The target is a MoaD/ThiS family protein from a Dehalococcoidia bacterium.

Target sequence: MLNAACVDSEGLVEKNVKVKLPLLLRKFAGGQEVVEVAGYDITECLGNLTAQFPGLRRWLFTKQGEVATYVRLFINRRQASVDAELKDGDELLILIAVSGG

Starting binder sequence: SEEEEGLIYVVEYDEDGGNPSVIVLIIDSNATIAEIKSALKRALKFAKKRAKNPFWKRIVKIIEALLKLLDKGKSKEEVIDKFADDLESILIQ

Predicted starting complex, target first:
């Protein structure tokens, strides 16, 4: 039993998550298809992702700081909300949805 | 609707406030030019069905330009860069 994972300053255990990027966005992450990122939930994960790769921020977040409406998020192939909890080894798929509305 | 993984994922729903029509682009890094062209043609058909809507009319023009680049023998990278630029101009305010 490892208690070290429970000692961050926020009292939450951050998970290592594999973020899979759509081809359109990979140039902003050094050409990588998959980036490993820490986060307790999707919102934190996206924040950490864009802190590491600032060029992604304008794609993923509105000027108001909300996740852009054309972004679709999937955990392990199931659509998820931005407040969904993450587990170690989860795959977060980010897709750009072109919608008319 | 049925859609393959790897290149272009298309989800169709109503255009009222809760149900916009959606094209989701997933391009496999190993996709051939022929596969990309085929997927863009499917996305084009989807967008043309909705071309009464000015937004989808713009998407039709974007896809048609990409297909033209492929017909001219442009690389995958050039086509993807063009697509990203055109989508950025529409999606990012």
């Amino acid at each position: 039993m490892l208690n070290a994972a429970c000692v961050d300053s926020e009292g939450l255990v951050e998970k290592n998550v594999k973020v899979k990027l759509p081809l359109l966005l990979r140039k902003f992450a050094g050409g990588q298809e998959v980036v490993e990122v820490a986060g307790y939930d999707i919102t934190e994960c996206l924040g950490n992702l864009t802190a590491q790769f600032p060029g992604l921020r304008r794609w993923l977040f509105t000027k108001q700081g909300e996740v852009a409406t054309y972004v679709r998020l999937f955990i392990n192939r199931r659509q998820a909300s931005v407040d969904a909890e993450l587990k170690d080894g989860d795959e977060l798929l980010i897709l750009i949805a072109v919608s008319g509305g | 609707s049925e859609e393959e993984e790897g290149l272009i994922y298309v989800v169709e729903y109503d255009e009222d406030g809760g149900n916009p029509s959606v094209i989701v682009l997933i391009i496999d890094s190993n996709a051939t030019i022929a596969e990309i062209k085929s997927a863009l043609k499917r996305a084009l058909k989807f967008a043309k069905k909705r071309a009464k809507n000015p937004f989808w009319k713009r998407i039709v023009k974007i896809i048609e330009a990409l297909l033209k680049l492929l017909d001219k023998g442009k690389s995958k990278e050039e086509v993807i860069d063009k697509f990203a630029d055109d989508l950025e101009s529409i999606l990012i305010q």

All structures and effects of sequence changes here were inferred from computer predictions, not measured.

The first design, Glu4Pro/Ser21Pro/Val24Ile, was predicted to be beneficial. Binder loop residue 4, previously without a steady partner, settled against target Phe74 and Leu95, while strand residue 24 stayed on target Leu95 and Ala97. Pro21 lost serine's backbone hydrogen bond to target Gly100, and binder Asp81 lost its salt bridge to target Lys27. Added nonpolar contact may have outweighed those losses, though no substitution was isolated. This became the template, the design on which further changes were made.

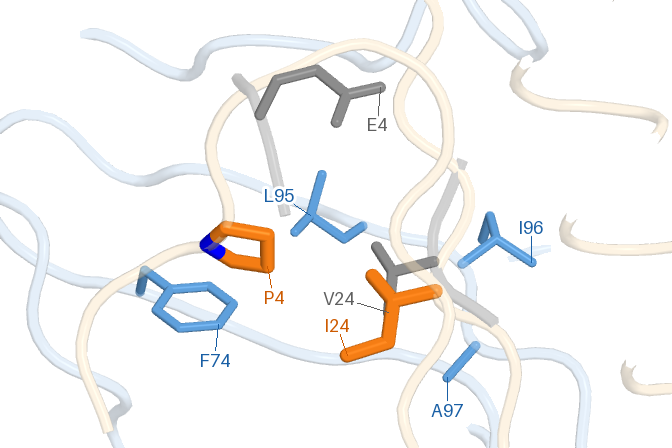
Val24Ile and Glu4Pro near target Phe74, Leu95 and Ala97, with old side chains gray, new ones orange and target residues blue. Each close-up shows one of several predicted models, with close polar atoms joined by dashes; some don't hold up in repeat predictions, and the text doesn't count them.

With Val22Thr introduced into the binder's second strand, predicted affinity rose. Valine had only rested against target Ser99, whereas the similarly shaped threonine also hydrogen-bonded to it, a plausible source of the gain. Binder Pro21 and Trp56 formed hydrogen bonds to the backbone of target Gly100, and the Asp81 salt bridge returned. Thr22 was kept.

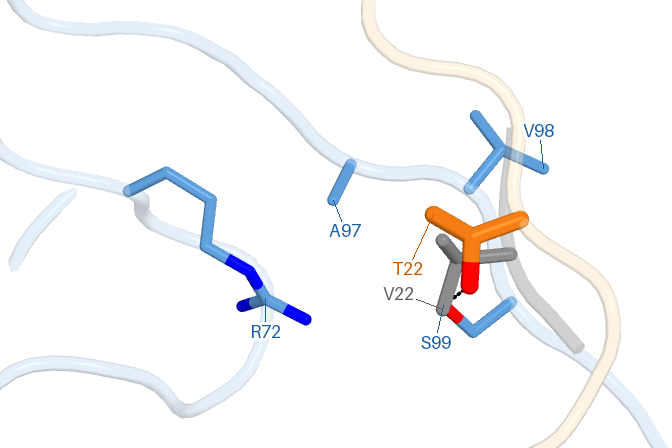
Val22Thr beside target Ala97, Val98 and Ser99.

Next came Ile23Val/Asn53Ser/Ile92His, which greatly worsened predicted binding. In the template, Ile23 made a backbone hydrogen bond with target Val98, Asn53 grazed target Gly101, and Ile92 lay against target Arg58 and Trp59. The variant could not be placed reliably, so the cause was unclear, and the template stayed.

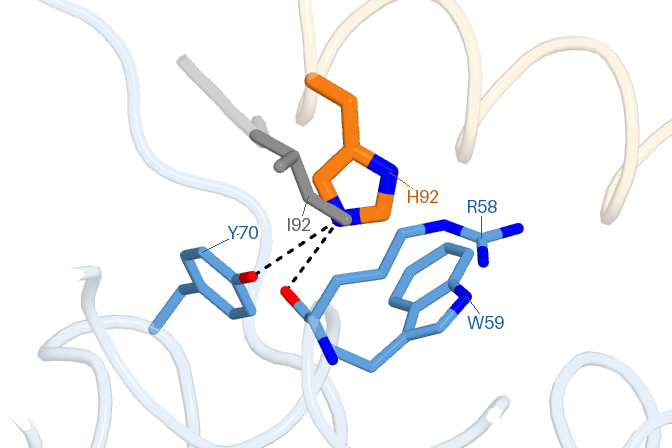
Ile92His near target Arg58, Trp59 and Tyr70.

When Ile23Val/Ser29Asn/Asn53Ser was made, binding was expected to be poorer. Val23 kept the backbone bond and Ser53 still grazed target Gly101. In a binder loop, Asn29 retained serine's hydrogen bond to target Glu33 and added one to Arg26. However, binder Ile24 and Leu25 lost contact with target Leu95 and Leu24, respectively, and the Asp81 salt bridge broke. These losses may have outweighed the new bond, and the design was dropped.

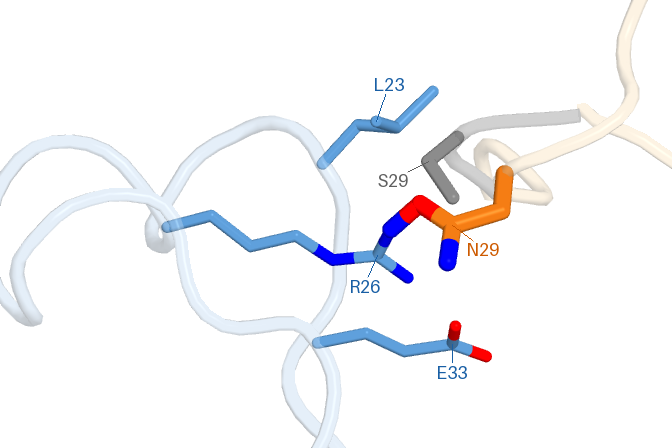
Ser29Asn near target Leu23, Arg26 and Glu33.

Leu87Trp, in the binder's third helix, was predicted to be detrimental. Leucine had only brushed target Leu24, Trp59 and Val98, and tryptophan pressed against them. But binder Leu25 lost its backbone hydrogen bond to target Ile96 and its contact with target Leu24, suggesting that the large ring disturbed the strand pairing. Leu87 stayed.

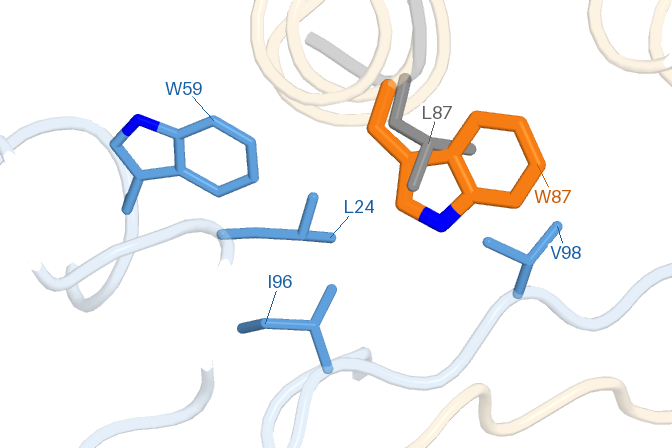
Leu87Trp among target Leu24, Trp59, Ile96 and Val98.

With Ser29Tyr in place, modelled affinity went up. Serine's hydrogen bond to target Glu33 gave way to a ring lying across target Leu23, Arg26, Gln32 and Glu33. Binder Asp81 switched its salt bridge from target Lys27 to Arg26, and binder Leu87 gained contact with target Leu24 as Leu25 and Ile80 lost it. Broad coverage of this partly polar surface probably helped, and Tyr29 joined the template.

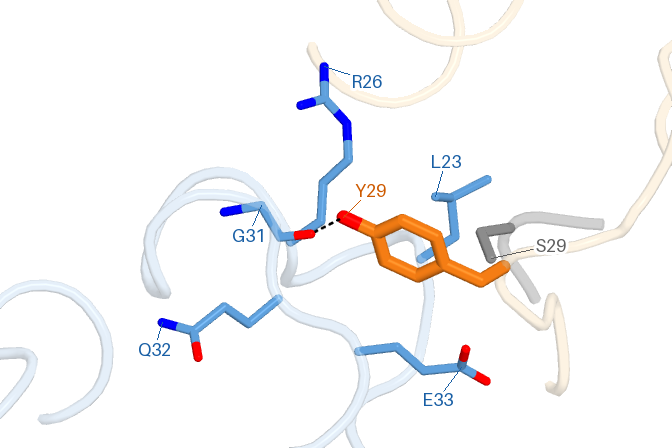
Ser29Tyr near target Leu23, Arg26, Gln32 and Glu33.

Ile80Leu, in the third helix, weakened predicted binding and was not kept. Both side chains touched target Leu23, so the contacts did not explain the difference. Isoleucine's branching may simply have fitted better.

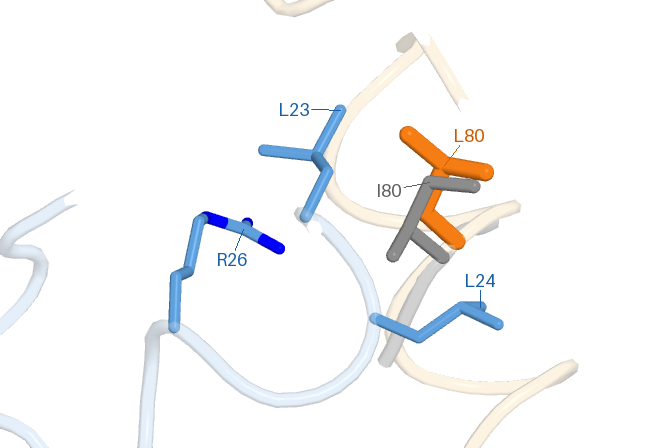
Ile80Leu beside target Leu23, Leu24 and Arg26.

If Glu88Asp was made, binding was likely to be far poorer. From the third helix, glutamate had formed a salt bridge with target Arg58 and lain against Trp59. The variant gave no trustworthy bound structure, but since aspartate has the same charge and is one carbon shorter, reach probably mattered. Glu88 was retained.

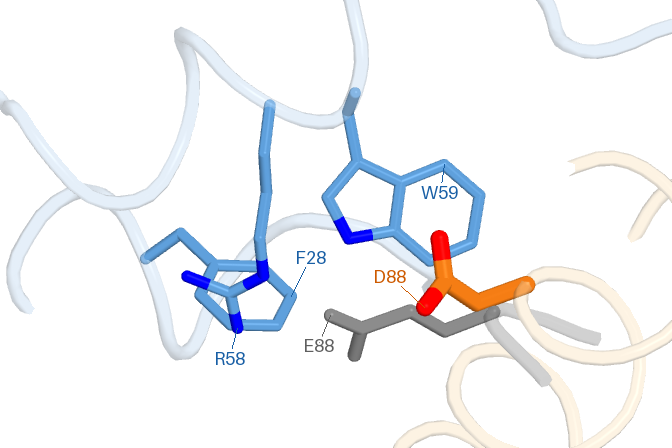
Glu88Asp, overlaid on the earlier design's pose, near target Phe28, Arg58 and Trp59.

The Ile26Ala variant came out as beneficial in the prediction. Alanine, in the loop just after the second strand, still reached target Leu95, and binder Ile80 regained contact with target Leu24. The smaller side chain may have let the binder settle more comfortably. This became the template.

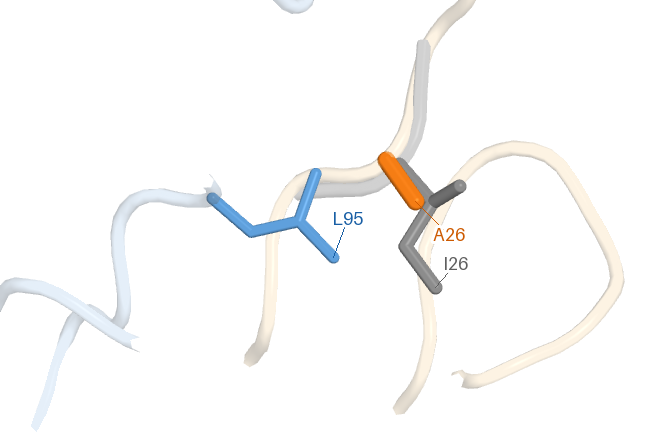
Ile26Ala next to target Leu95.

With Glu3Gln/Ile59Met/Glu77Tyr introduced, predicted affinity fell sharply. In the template, loop residue Glu3 lay against target Phe74, Arg77 and Leu93, with a backbone hydrogen bond to Arg77. The helical Ile59 and Glu77 touched target Val98 and Arg26, respectively. Removing acids near target arginines may have hurt, but no dependable complex emerged and no single substitution could be blamed. None was kept.

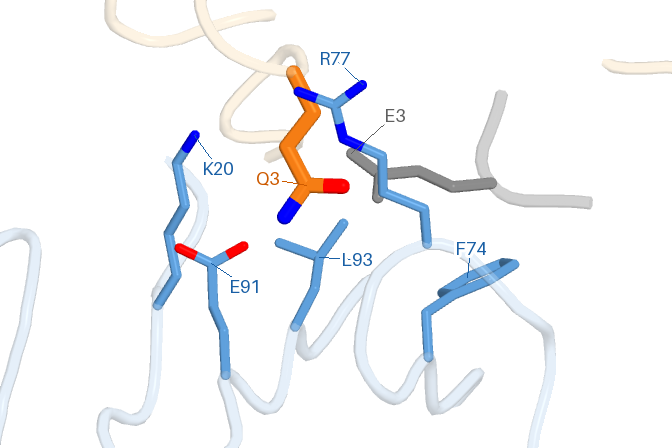
Glu3Gln, overlaid on the earlier design's pose, near target Phe74, Arg77 and Leu93.

Lys76Phe/Asp81Val/Leu91Phe, all in the third helix, made predicted binding much worse. Lys76 had touched target Leu23, Asp81 had paired with target Arg26, and Leu91 had rested on target Tyr70. Valine cannot form that salt bridge, and the rings may have crowded the interface, but the variant's placement was too uncertain to tell. The template was unchanged.

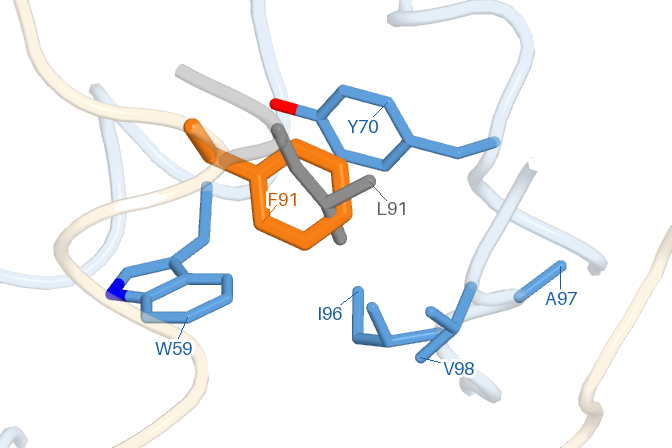
Leu91Phe near target Trp59, Tyr70 and Val98.

When Ile23Val was made alone, binding was expected to be far weaker, and it was discarded. Residue 23 lost its backbone hydrogen bond to target Val98, and binder Glu3 ended up near the like-charged target Glu91. Isoleucine may have helped hold the strand in position. Valine had kept that bond in an earlier combination with a milder penalty, so the effect seemed to depend on context.

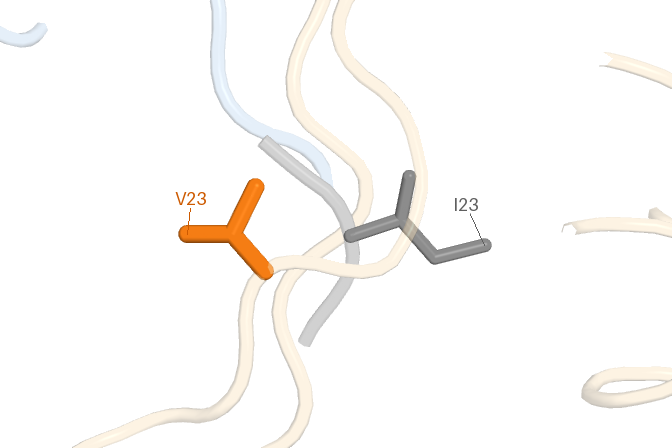
Ile23Val, with the old binder overlaid on the new pose and no target residue near enough to draw.

Thr22Asn was predicted to be strongly detrimental. Asparagine still hydrogen-bonded to target Ser99, but the binder shifted, and its Ser1 and Glu3 lost hydrogen bonds to target Gln79 and Arg77. Threonine, which stayed, probably succeeded by combining a polar group with the strand-favoring branch it shares with valine.

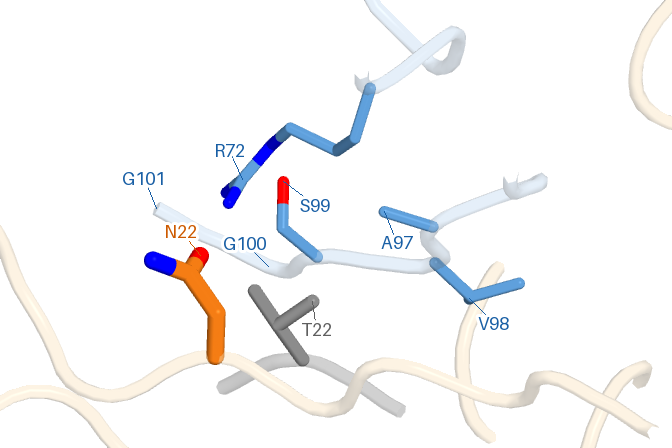
Thr22Asn near target Arg72, Val98, Ser99 and Gly100.

With Ala84Leu in the third helix, computed affinity dropped steeply. Alanine had sat against target Leu24, probably leaving little room for anything larger, although the variant yielded no credible complex to confirm a clash. Ala84 remained.

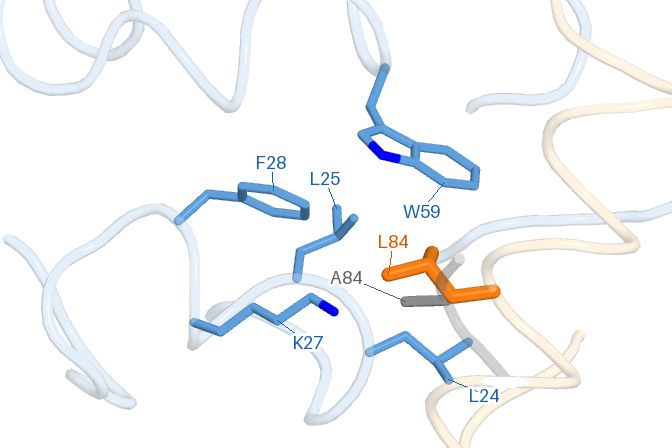
Ala84Leu near target Leu24, Lys27, Phe28 and Trp59.

Ile92Gln, near the binder's C-terminus, greatly weakened predicted binding. Isoleucine had nestled against target Arg58 and Trp59, which glutamine only skimmed. A new salt bridge from binder Glu5 to target Arg77 did not compensate. This spot seemed to favor a nonpolar side chain, consistent with the earlier histidine-containing design, and Ile92 stayed.

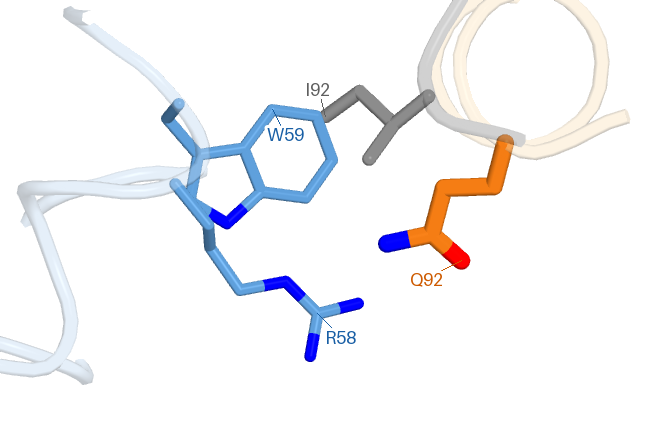
Ile92Gln beside target Arg58 and Trp59, with the old binder overlaid on the new pose.

If Ile24Phe was made in the second strand, binding was likely to be poorer. Isoleucine had rested on target Leu95, whereas the ring met target Arg72 and Ala97 instead. Giving up that nonpolar partner may have been the cost, and the substitution was dropped.

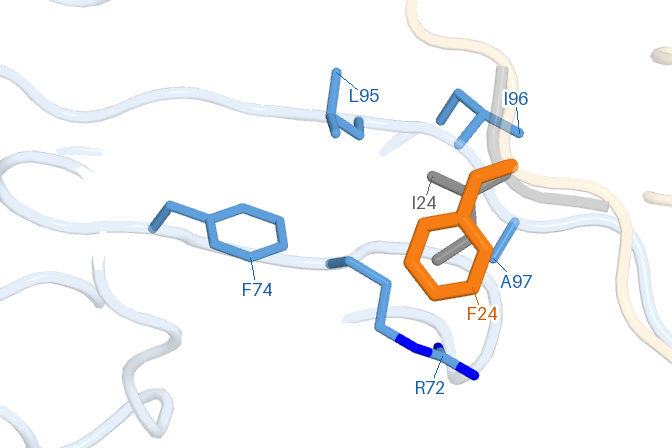
Ile24Phe near target Arg72, Leu95 and Ala97.

The best design overall therefore carried Glu4Pro/Ser21Pro/Val22Thr/Val24Ile/Ile26Ala/Ser29Tyr. It had a confidently modelled interface and was predicted to bind far better than the starting binder.

Final binder sequence: SEEPEGLIYVVEYDEDGGNPPTIILAIDYNATIAEIKSALKRALKFAKKRAKNPFWKRIVKIIEALLKLLDKGKSKEEVIDKFADDLESILIQ

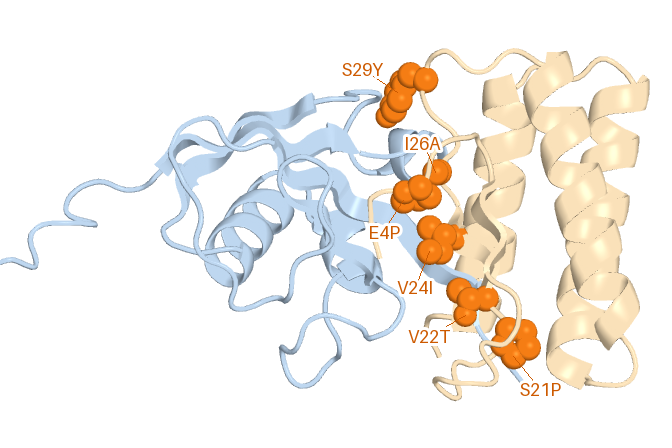
The whole final complex, with the target pale blue, the binder pale orange and side chains that differ from the start as orange spheres.

The predictions favored a binder strand paired with the target's C-terminal stretch, with backbone hydrogen bonds from binder residues 21, 23 and 25 to target Gly100, Val98 and Ile96. Along it, they preferred a branched, polar threonine at 22 for target Ser99 and isoleucine at 23. Target Leu95 was covered by modest nonpolar side chains, binder Pro4, Ile24 and Ala26. Binder Phe55, Trp56 and Ile59, never varied alone, lay over target Val98, and Tyr29 supplied a broad ring near target Arg26 and Glu33.

On the third helix, the models favored closely sized nonpolar residues, Ile80, Ala84 and Leu87, against target Leu24. Binder Asp81 and Asp85 paired with target Arg26 and Lys27, while target Arg58 and Trp59 were best served by a long acid at binder position 88 and a nonpolar residue at 92. The changes to avoid, as predicted, were extra bulk at binder positions 24, 84 and 87, shorter side chains at 23 and 88, asparagine at 22, leucine at 80 and a polar residue at 92.